# Fitting a minibinder to a strand edge and helix face on a Roadblock/LC7 protein

This site posed a mixed chemical problem: a strand edge offered backbone hydrogen bonds, while the neighboring helix presented greasy side chains among polar and charged ones. The target was a Roadblock/LC7 family protein from Desulfurobacteriaceae, and the binder was a 65-residue miniprotein. All structures and binding effects here were computed, and none was tested experimentally.

Target sequence: MLKIFKKKDKEKIKNLREYLEKKCTEIEASGWIATAIFSSDGLKIFSKHKNKNYNVDKIYPYAIKLFQTASKFHQKAEPGLKIGGFEPPRALVCQLDTKEIILIMKGYSRKLDFFLIYIADPGLSVFFSIDKSIKKLKQWLFDVSQTIDDLITIRERK

Starting binder: MKLISSAETIADLEISIDELERIFKELLKEIAERNGYQKVDITWLKFTKQENGKIKIKLSVFKSN

Structure prediction before any mutation:
């Protein structure tokens, strides 16, 4: 549960979801299937999907856990071990035996830990398309993160 | 995007989230021990169903250009 989004903040959450509905059209490229935004504590902030059969709720616990595992592994390896470590990834890609790719990226908000889950069918060239997708999604996430920070800042104690 | 390293293993098709975390940690450890400290941009998990009711889990780590 997000303590920042109390009952009196329902209008701000509605405004954020309306913003995201419009903002997500920027990343609905060919092959797009679904976009979701979850807080690190499991609150679904936003989801949009091409058809009703997708269920991102089943995916997000695994996505968050895997991303946090990579982060913890790097932290343990770097402070106490000078070999065998690496920085946490900017993006985690999960590819099933099917044609779908699940792209997981952490937001840049200073006020809210959130994750983007982006599902797509990449067509013929996965690696080349993924590089372009990650660059575009990184810029998109930066914009979204600033909007979230602005919304939370307006709610300050004054 | 440049491949730095990969590692893989075989697991049961029905895997719990805790078991997936353990496997992911072991694959990360194998890559880190092999390659030393590296900056990684992309971590890629590929799940391929095997005919024996198992699943192949391949972890690849990449550096962006």
């Amino acid at each position: 549960m997000l303590k920042i989004f109390k009952k009196k903040d329902k209008e701000k959450i509605k405004n954020l979801r309306e913003y995201l509905e419009k903002k997500c059209t920027e990343i609905e490229a060919s092959g797009w299937i679904a976009t979701a935004i979850f807080s690190s504590d499991g609150l679904k902030i936003f989801s949009k999907h091409k058809n009703k059969n997708y269920n991102v709720d089943k995916i997000y616990p695994y996505a968050i856990k895997l991303f946090q595992t990579a982060s913890k592994f790097h932290q343990k390896a770097e402070p106490g071990l000078k070999i065998g470590g690496f920085e946490p990834p900017r993006a985690l890609v999960c590819q099933l035996d099917t044609k779908e790719i699940i792209l997981i990226m952490k937001g840049y908000s200073r006020k809210l830990d959130f994750f983007l889950i982006y599902i797509a069918d990449p067509g013929l060239s996965v690696f080349f398309s993924i590089d372009k997708s990650i660059k575009k999604l990184k810029q998109w996430l930066f914009d979204v993160s600033q909007t979230i920070d602005d919304l939370i800042t307006i709610r300050e104690r004054k | 995007m440049k491949l730095i390293s990969s590692a893989e293993t075989i697991a049961d098709l029905e895997i719990s989230i805790d078991e997936l975390e353990r496997i992911f940690k072991e694959l990360l450890k194998e890559i880190a021990e092999r390659n030393g400290y590296q900056k990684v941009d992309i971590t890629w998990l590929k799940f391929t169903k095997q005919e024996n009711g198992k699943i192949k889990i391949k972890l690849s780590v990449f550096k962006s250009n």

The binder's first helix lay along target Y62, K65, L66, T69, A70 and F73, and its second strand paired with target R90 through D97. At each step, a script made swaps in the parent, the best binder so far.

## Step 1: L20V

Binder L20, in the helix, rested against target Y62 and L66. Valine left predicted binding about level, and the parent stayed. The shorter side chain only grazed L66, but binder D18 gained a salt bridge to target K65, possibly offsetting the lost packing.

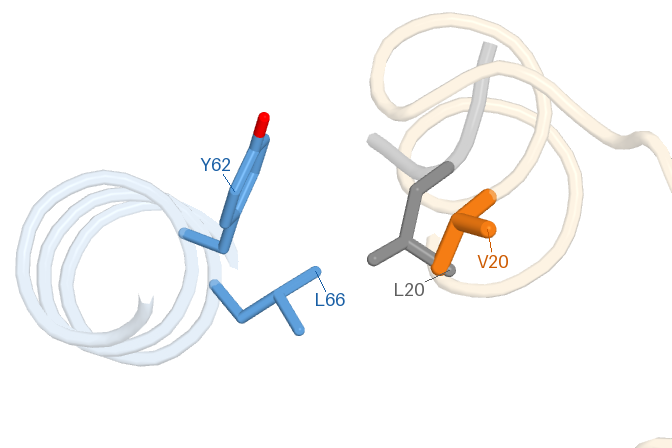
L20V near target Y62 and L66, with the old side chain gray, the new one orange and target residues blue. Dashes in these pictures mark polar contacts in a single prediction; the text goes by what most predictions agree on, which may be fewer bonds.

## Step 2: Q38I

Binder Q38, in a loop, leaned on target F86. The swap was predicted to boost binding, and this design became the parent. Isoleucine merely brushed target G85, F86 and E87, while distant binder K49 gained contact with target D97. These modest changes did not clearly explain the improvement.

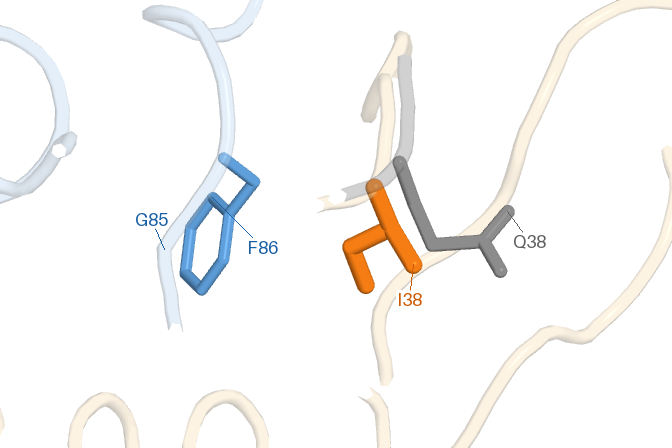
Q38I near target G85 and F86.

## Step 3: L28F+W44V

Binder L28, in the helix, touched target F73 and F86. On the strand, binder W44 covered target V93, Q95 and I130 and hydrogen-bonded to Q95. The pair scored below the parent and was dropped. F28 added target A70, whereas V44 retained only V93. Lost coverage may have mattered, but neither swap was tested alone.

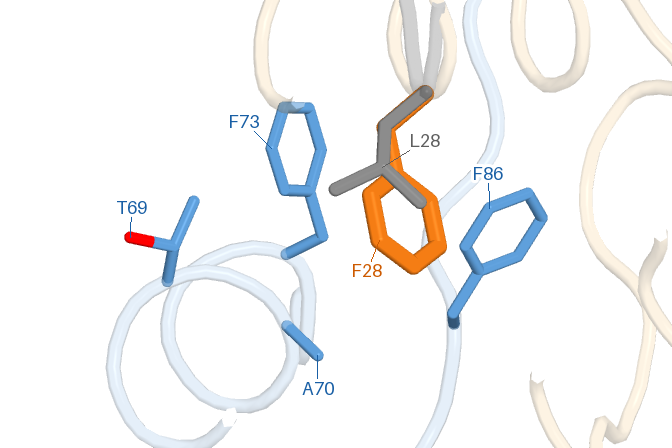
L28F near target T69, A70, F73 and F86.

## Step 4: D41W

Binder D41 paired its backbone with target R90 and A91 and formed a salt bridge to R90. Tryptophan made no appreciable difference in silico and was not adopted. It preserved the pairing, lay against target R90, I134 and K135, and hydrogen-bonded to target D131. Those gains perhaps balanced losing both the salt bridge and binder M1's hydrogen bond to D131.

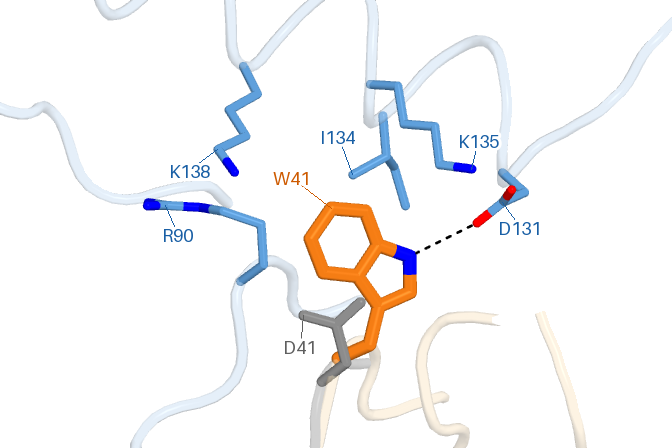
D41W near target R90, D131, I134, K135 and K138.

## Step 5: L45W

Binder L45 nestled against target L66 and C94, its backbone paired with target V93 and Q95. The modelled interaction got weaker, so leucine stayed. Tryptophan kept the backbone bonds but traded both side-chain partners for target L92, suggesting that its ring fitted poorly between the target's helix and strand.

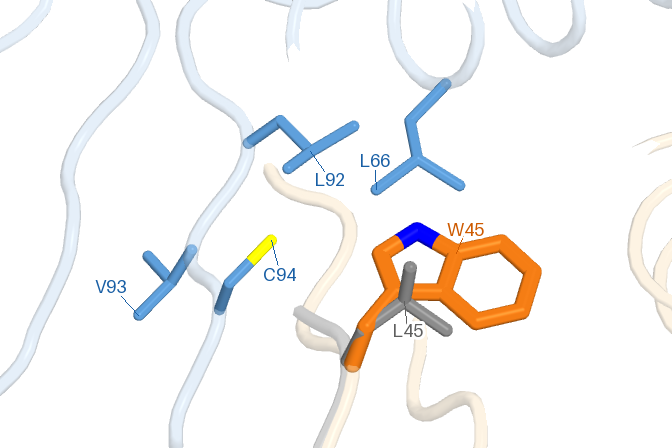
L45W near target L66, L92, V93 and C94.

## Step 6: I17P+I42S

Binder I17, in the helix, contacted target P61, Y62 and K65; binder I42, on the strand, met target I134. This variant underperformed in silico and was discarded. P17 lost K65, and S42 only skimmed target P89 and A91. Binder D41 lost its salt bridge, and binder W44 released target Q95. Proline can disturb a helix and serine removes nonpolar surface, so either could have contributed.

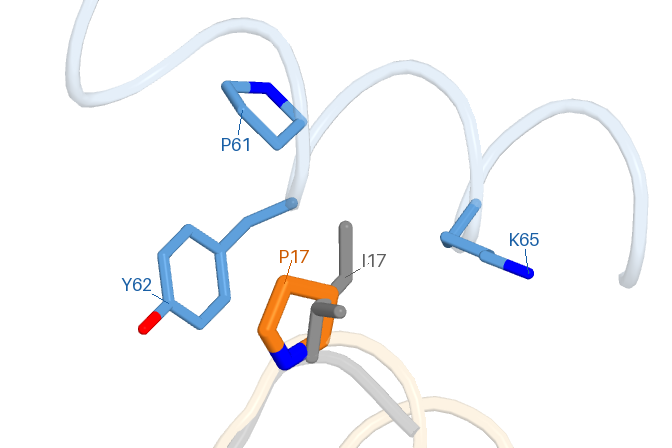
I17P near target P61, Y62 and K65.

## Step 7: I38F+K39R

In the binder's loop, I38 lightly touched target G85 through E87, and K39 lay against E87. The result scored level with the parent, which was retained. F38 found no lasting partner, while R39 formed a salt bridge to E87. An added charge pair thus brought no net gain, perhaps because water competes well for charges on a loop.

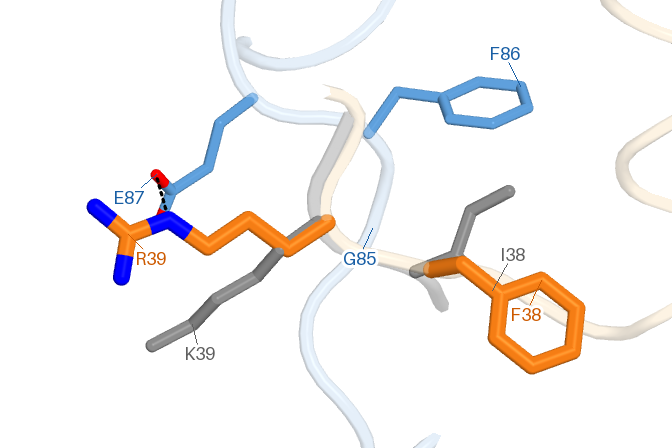
I38F+K39R near target G85, F86 and E87.

## Step 8: K39T+L45I

Binder K39 touched target E87, and binder L45 sat against target L66 and C94. Predicted binding hardly moved, and neither swap was kept. T39 lost its contact, and binder Y37 picked up target K82. I45 held C94 and the backbone pairing, apparently an adequate fit for a side chain of leucine's size.

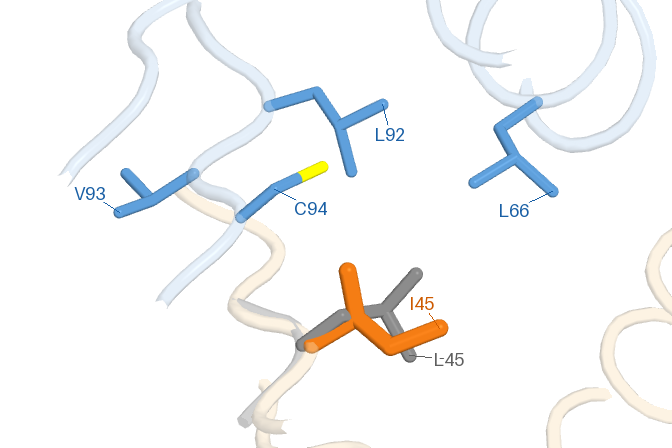
L45I near target L66, L92, V93 and C94.

## Step 9: I15L+F24W

Binder I15, in a loop, made a backbone hydrogen bond to target Y62; binder F24, in the helix, covered target L66, T69 and A70. The pair was inferior by the score and was rejected. L15 lost that bond. W24 kept the old partners, added target L92 and hydrogen-bonded to L66's backbone. Crowding at 24 or the lost bond at 15 might have outweighed those additions.

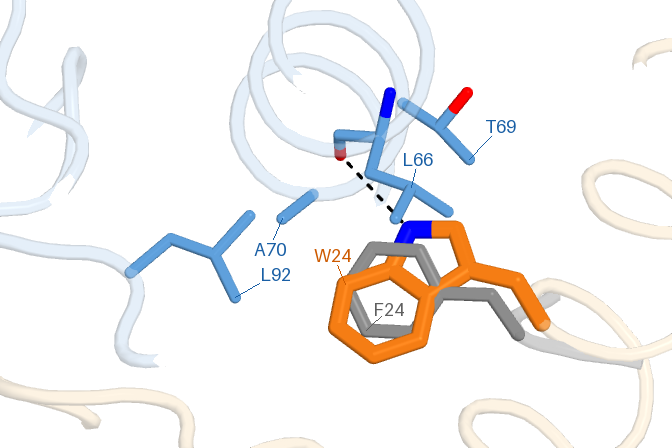
F24W near target L66, T69, A70 and L92.

## Step 10: E21Q+L28Q

Both positions lay in the binder's helix. E21 formed a salt bridge with target K65 and a hydrogen bond with target T69, while L28 touched target F73 and F86. The modelled interaction got stronger, making this the new parent.

Q21 kept the T69 bond, and binder D18 took over the salt bridge. Q28 still lay against F73 and gained a hydrogen bond to T69's backbone. Glutamine may have suited this spot by combining a short nonpolar stem with a polar tip, though the credit belonged to the pair.

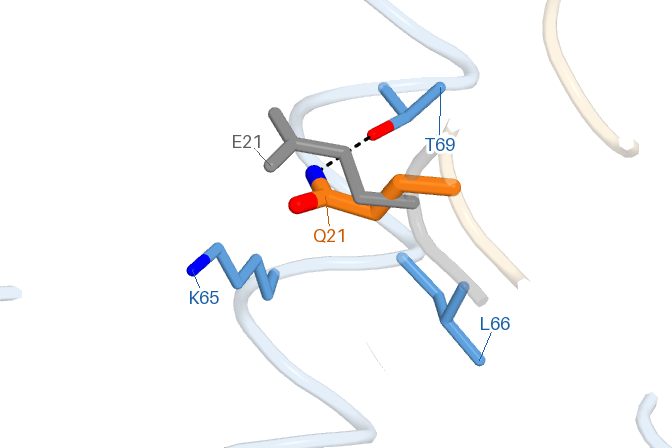
E21Q near target K65, L66 and T69.

## Step 11: T43M+F47L

On the binder's strand, T43 touched target A70 and L92, while F47 made backbone bonds to target Q95 and D97. The variant was comparable by the score, and the parent stood. M43 exchanged L92 for target P89, and L47 reached target L96. Both preserved their backbone pairing, which may explain the tolerance.

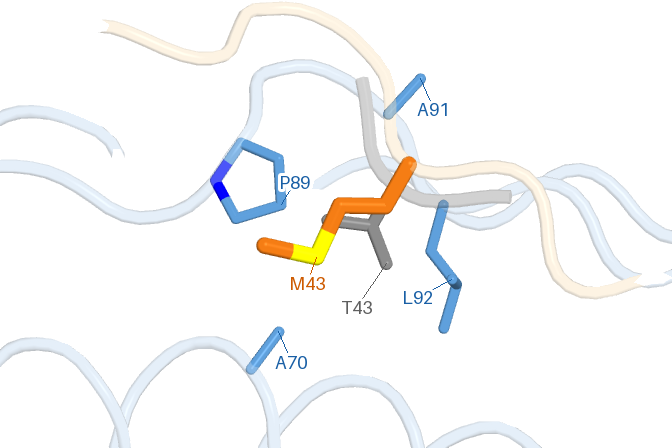
T43M near target A70, P89, A91 and L92.

## Step 12: W44L+S64E

Binder W44 spanned target V93, Q95 and I130, whereas S64, near the binder's end, had no persistent partner. The swaps left the modelled interaction essentially unchanged and were not carried forward. L44 touched only V93, and E64 remained uninvolved. Since valine had lost the same contacts in step 3, that loss alone seemed insufficient to explain the earlier decline.

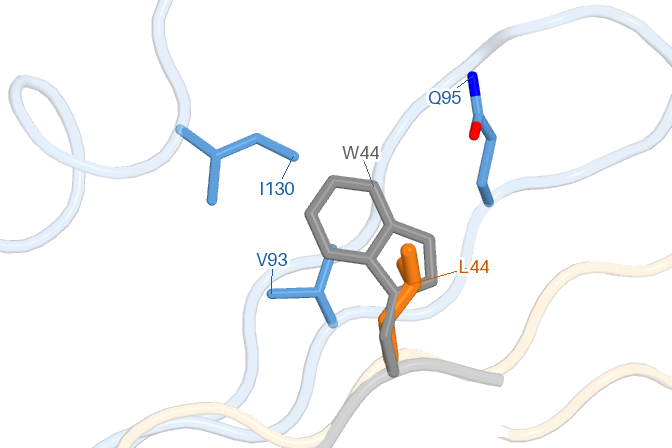
W44L near target V93, Q95 and I130.

## Step 13: F24M+I42V

Binder F24 lay over target L66, T69 and A70, and binder I42 touched target I134. Together the swaps outperformed the parent in silico and replaced it. M24 kept the same partners, while V42 made only glancing contacts, including I134. Binder F47 gained target L96, and binder D18 lost its salt bridge. Flexible methionine and smaller, strand-favoring valine may have let the surfaces settle together, but their effects were not separated.

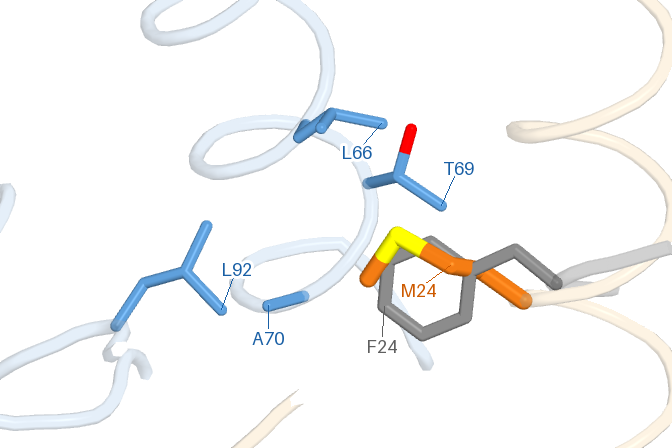
F24M near target L66, T69, A70 and L92.

## Step 14: D41W

This swap recurred in the updated parent, where binder D41 still had its backbone pairing and salt bridge with target R90. The variant scored far below the parent and was dropped. No reliable bound arrangement emerged, so the cause stayed uncertain. The contrast with step 4 suggested that tolerance depended on the surrounding sequence.

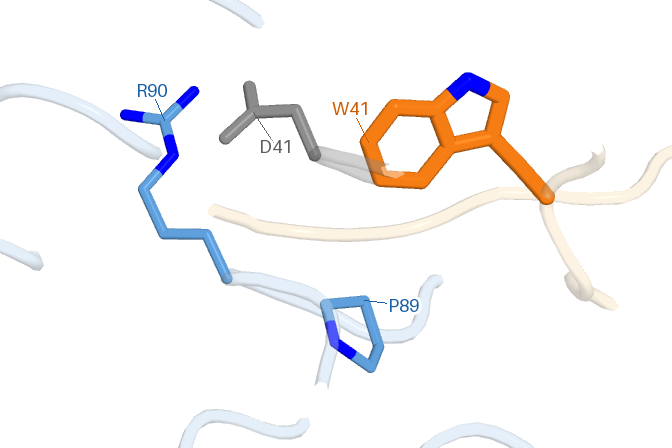
D41W, overlaid on the parent's pose, near target P89 and R90.

## Step 15: M1N+T48Y

Binder M1 touched target D131 and hydrogen-bonded to it through the backbone; binder T48, on the strand, only grazed target D97. The pair was predicted to diminish binding sharply and was set aside. The binder could not be placed with confidence, leaving no trustworthy contacts by which to blame either swap.

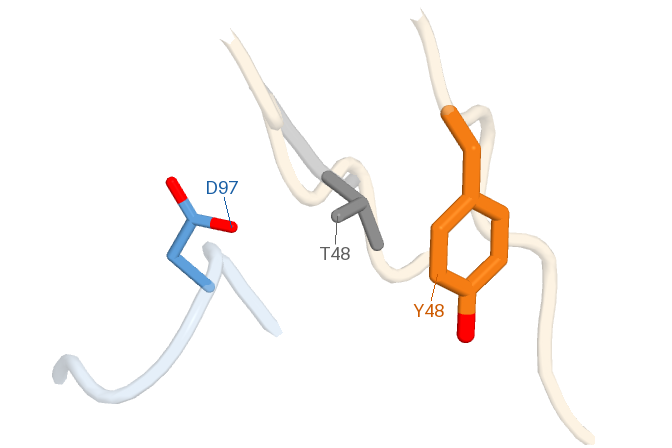
T48Y, overlaid on the parent's pose, near target D97.

## Step 16: V40W+L45Y

Binder V40, in a loop, brushed target P89, and binder L45 now contacted target L92 and C94. This design scored below the parent and went no further. W40 reached target H74. Y45 retained L92 and its backbone bonds but lost C94, and binder F47 lost target L96. The echo of L45W suggested a poor fit for rings at 45, although V40W could also have contributed.

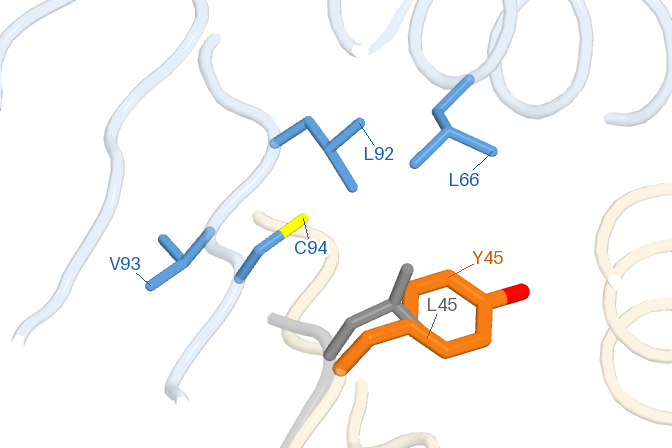
L45Y near target L66, L92, V93 and C94.

## Step 17: W44I+F47Q

Binder W44 covered target V93, Q95, F127 and I130, and binder F47 rested on target L96. The variant was far inferior by the score, so the parent remained. Its placement was too uncertain to yield contacts. Leucine had been tolerated at each position, so branching near the backbone at 44 or polarity at 47 were plausible, unproven causes.

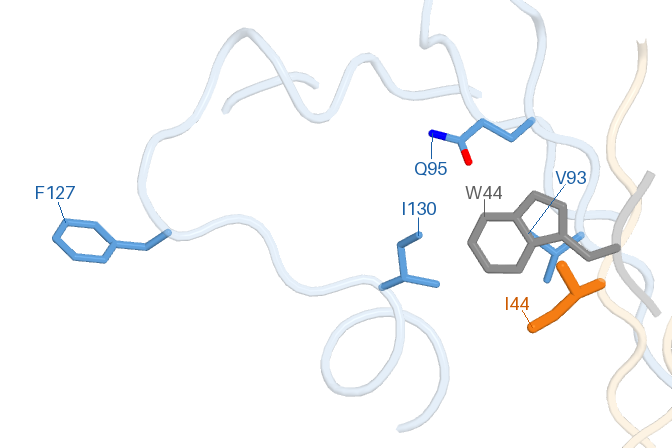
W44I, overlaid on the parent's pose, near target V93, Q95, F127 and I130.

## The final design

The best design came from step 13 and carried E21Q+F24M+L28Q+Q38I+I42V. It scored far above the starting binder, with a confidently modelled interface.

Final binder: MKLISSAETIADLEISIDELQRIMKELQKEIAERNGYIKVDVTWLKFTKQENGKIKIKLSVFKSN

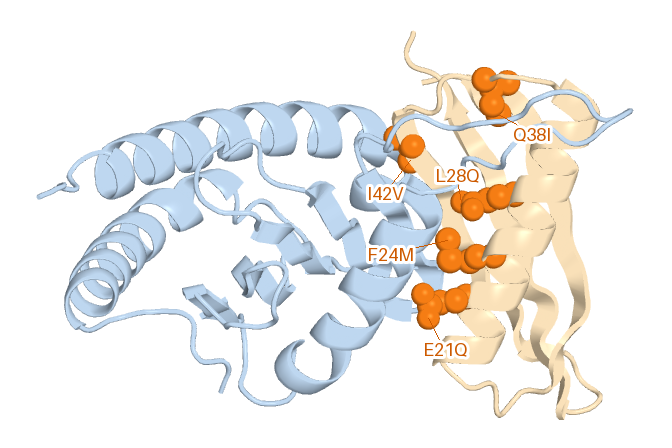
The final complex, with the target pale blue, the binder pale orange and side chains changed from the start as orange spheres.

## What the predictions favored at this site

The predictions favored a binder strand paired with target R90 through D97 by way of positions 41, 43, 45 and 47. Aspartate at binder 41, facing target R90, was safer than tryptophan. Binder 45 suited leucine or isoleucine against target C94, and binder 47 accepted phenylalanine or leucine against target L96. Tryptophan at binder 44 gave the broadest coverage around target V93 and I130, though leucine was tolerated.

On the binder's helix, the favored arrangement placed nonpolar residues at 17, 20 and 24 against target L66, with methionine at 24. Glutamines at 21 and 28 hydrogen-bonded to target T69. Off the helix, the preferred design had isoleucine at 38 and valine at 42, despite their sparse contacts, and kept M1 beside target D131.

The clearest thing to avoid was a large aromatic at binder 45. Paired swaps also cast suspicion on proline at 17, tryptophan at 24, serine at 42, valine or isoleucine at 44, glutamine at 47, and M1N+T48Y. Overall, the predictions favored intact strand pairing and well-fitting side chains over added bulk or extra salt bridges.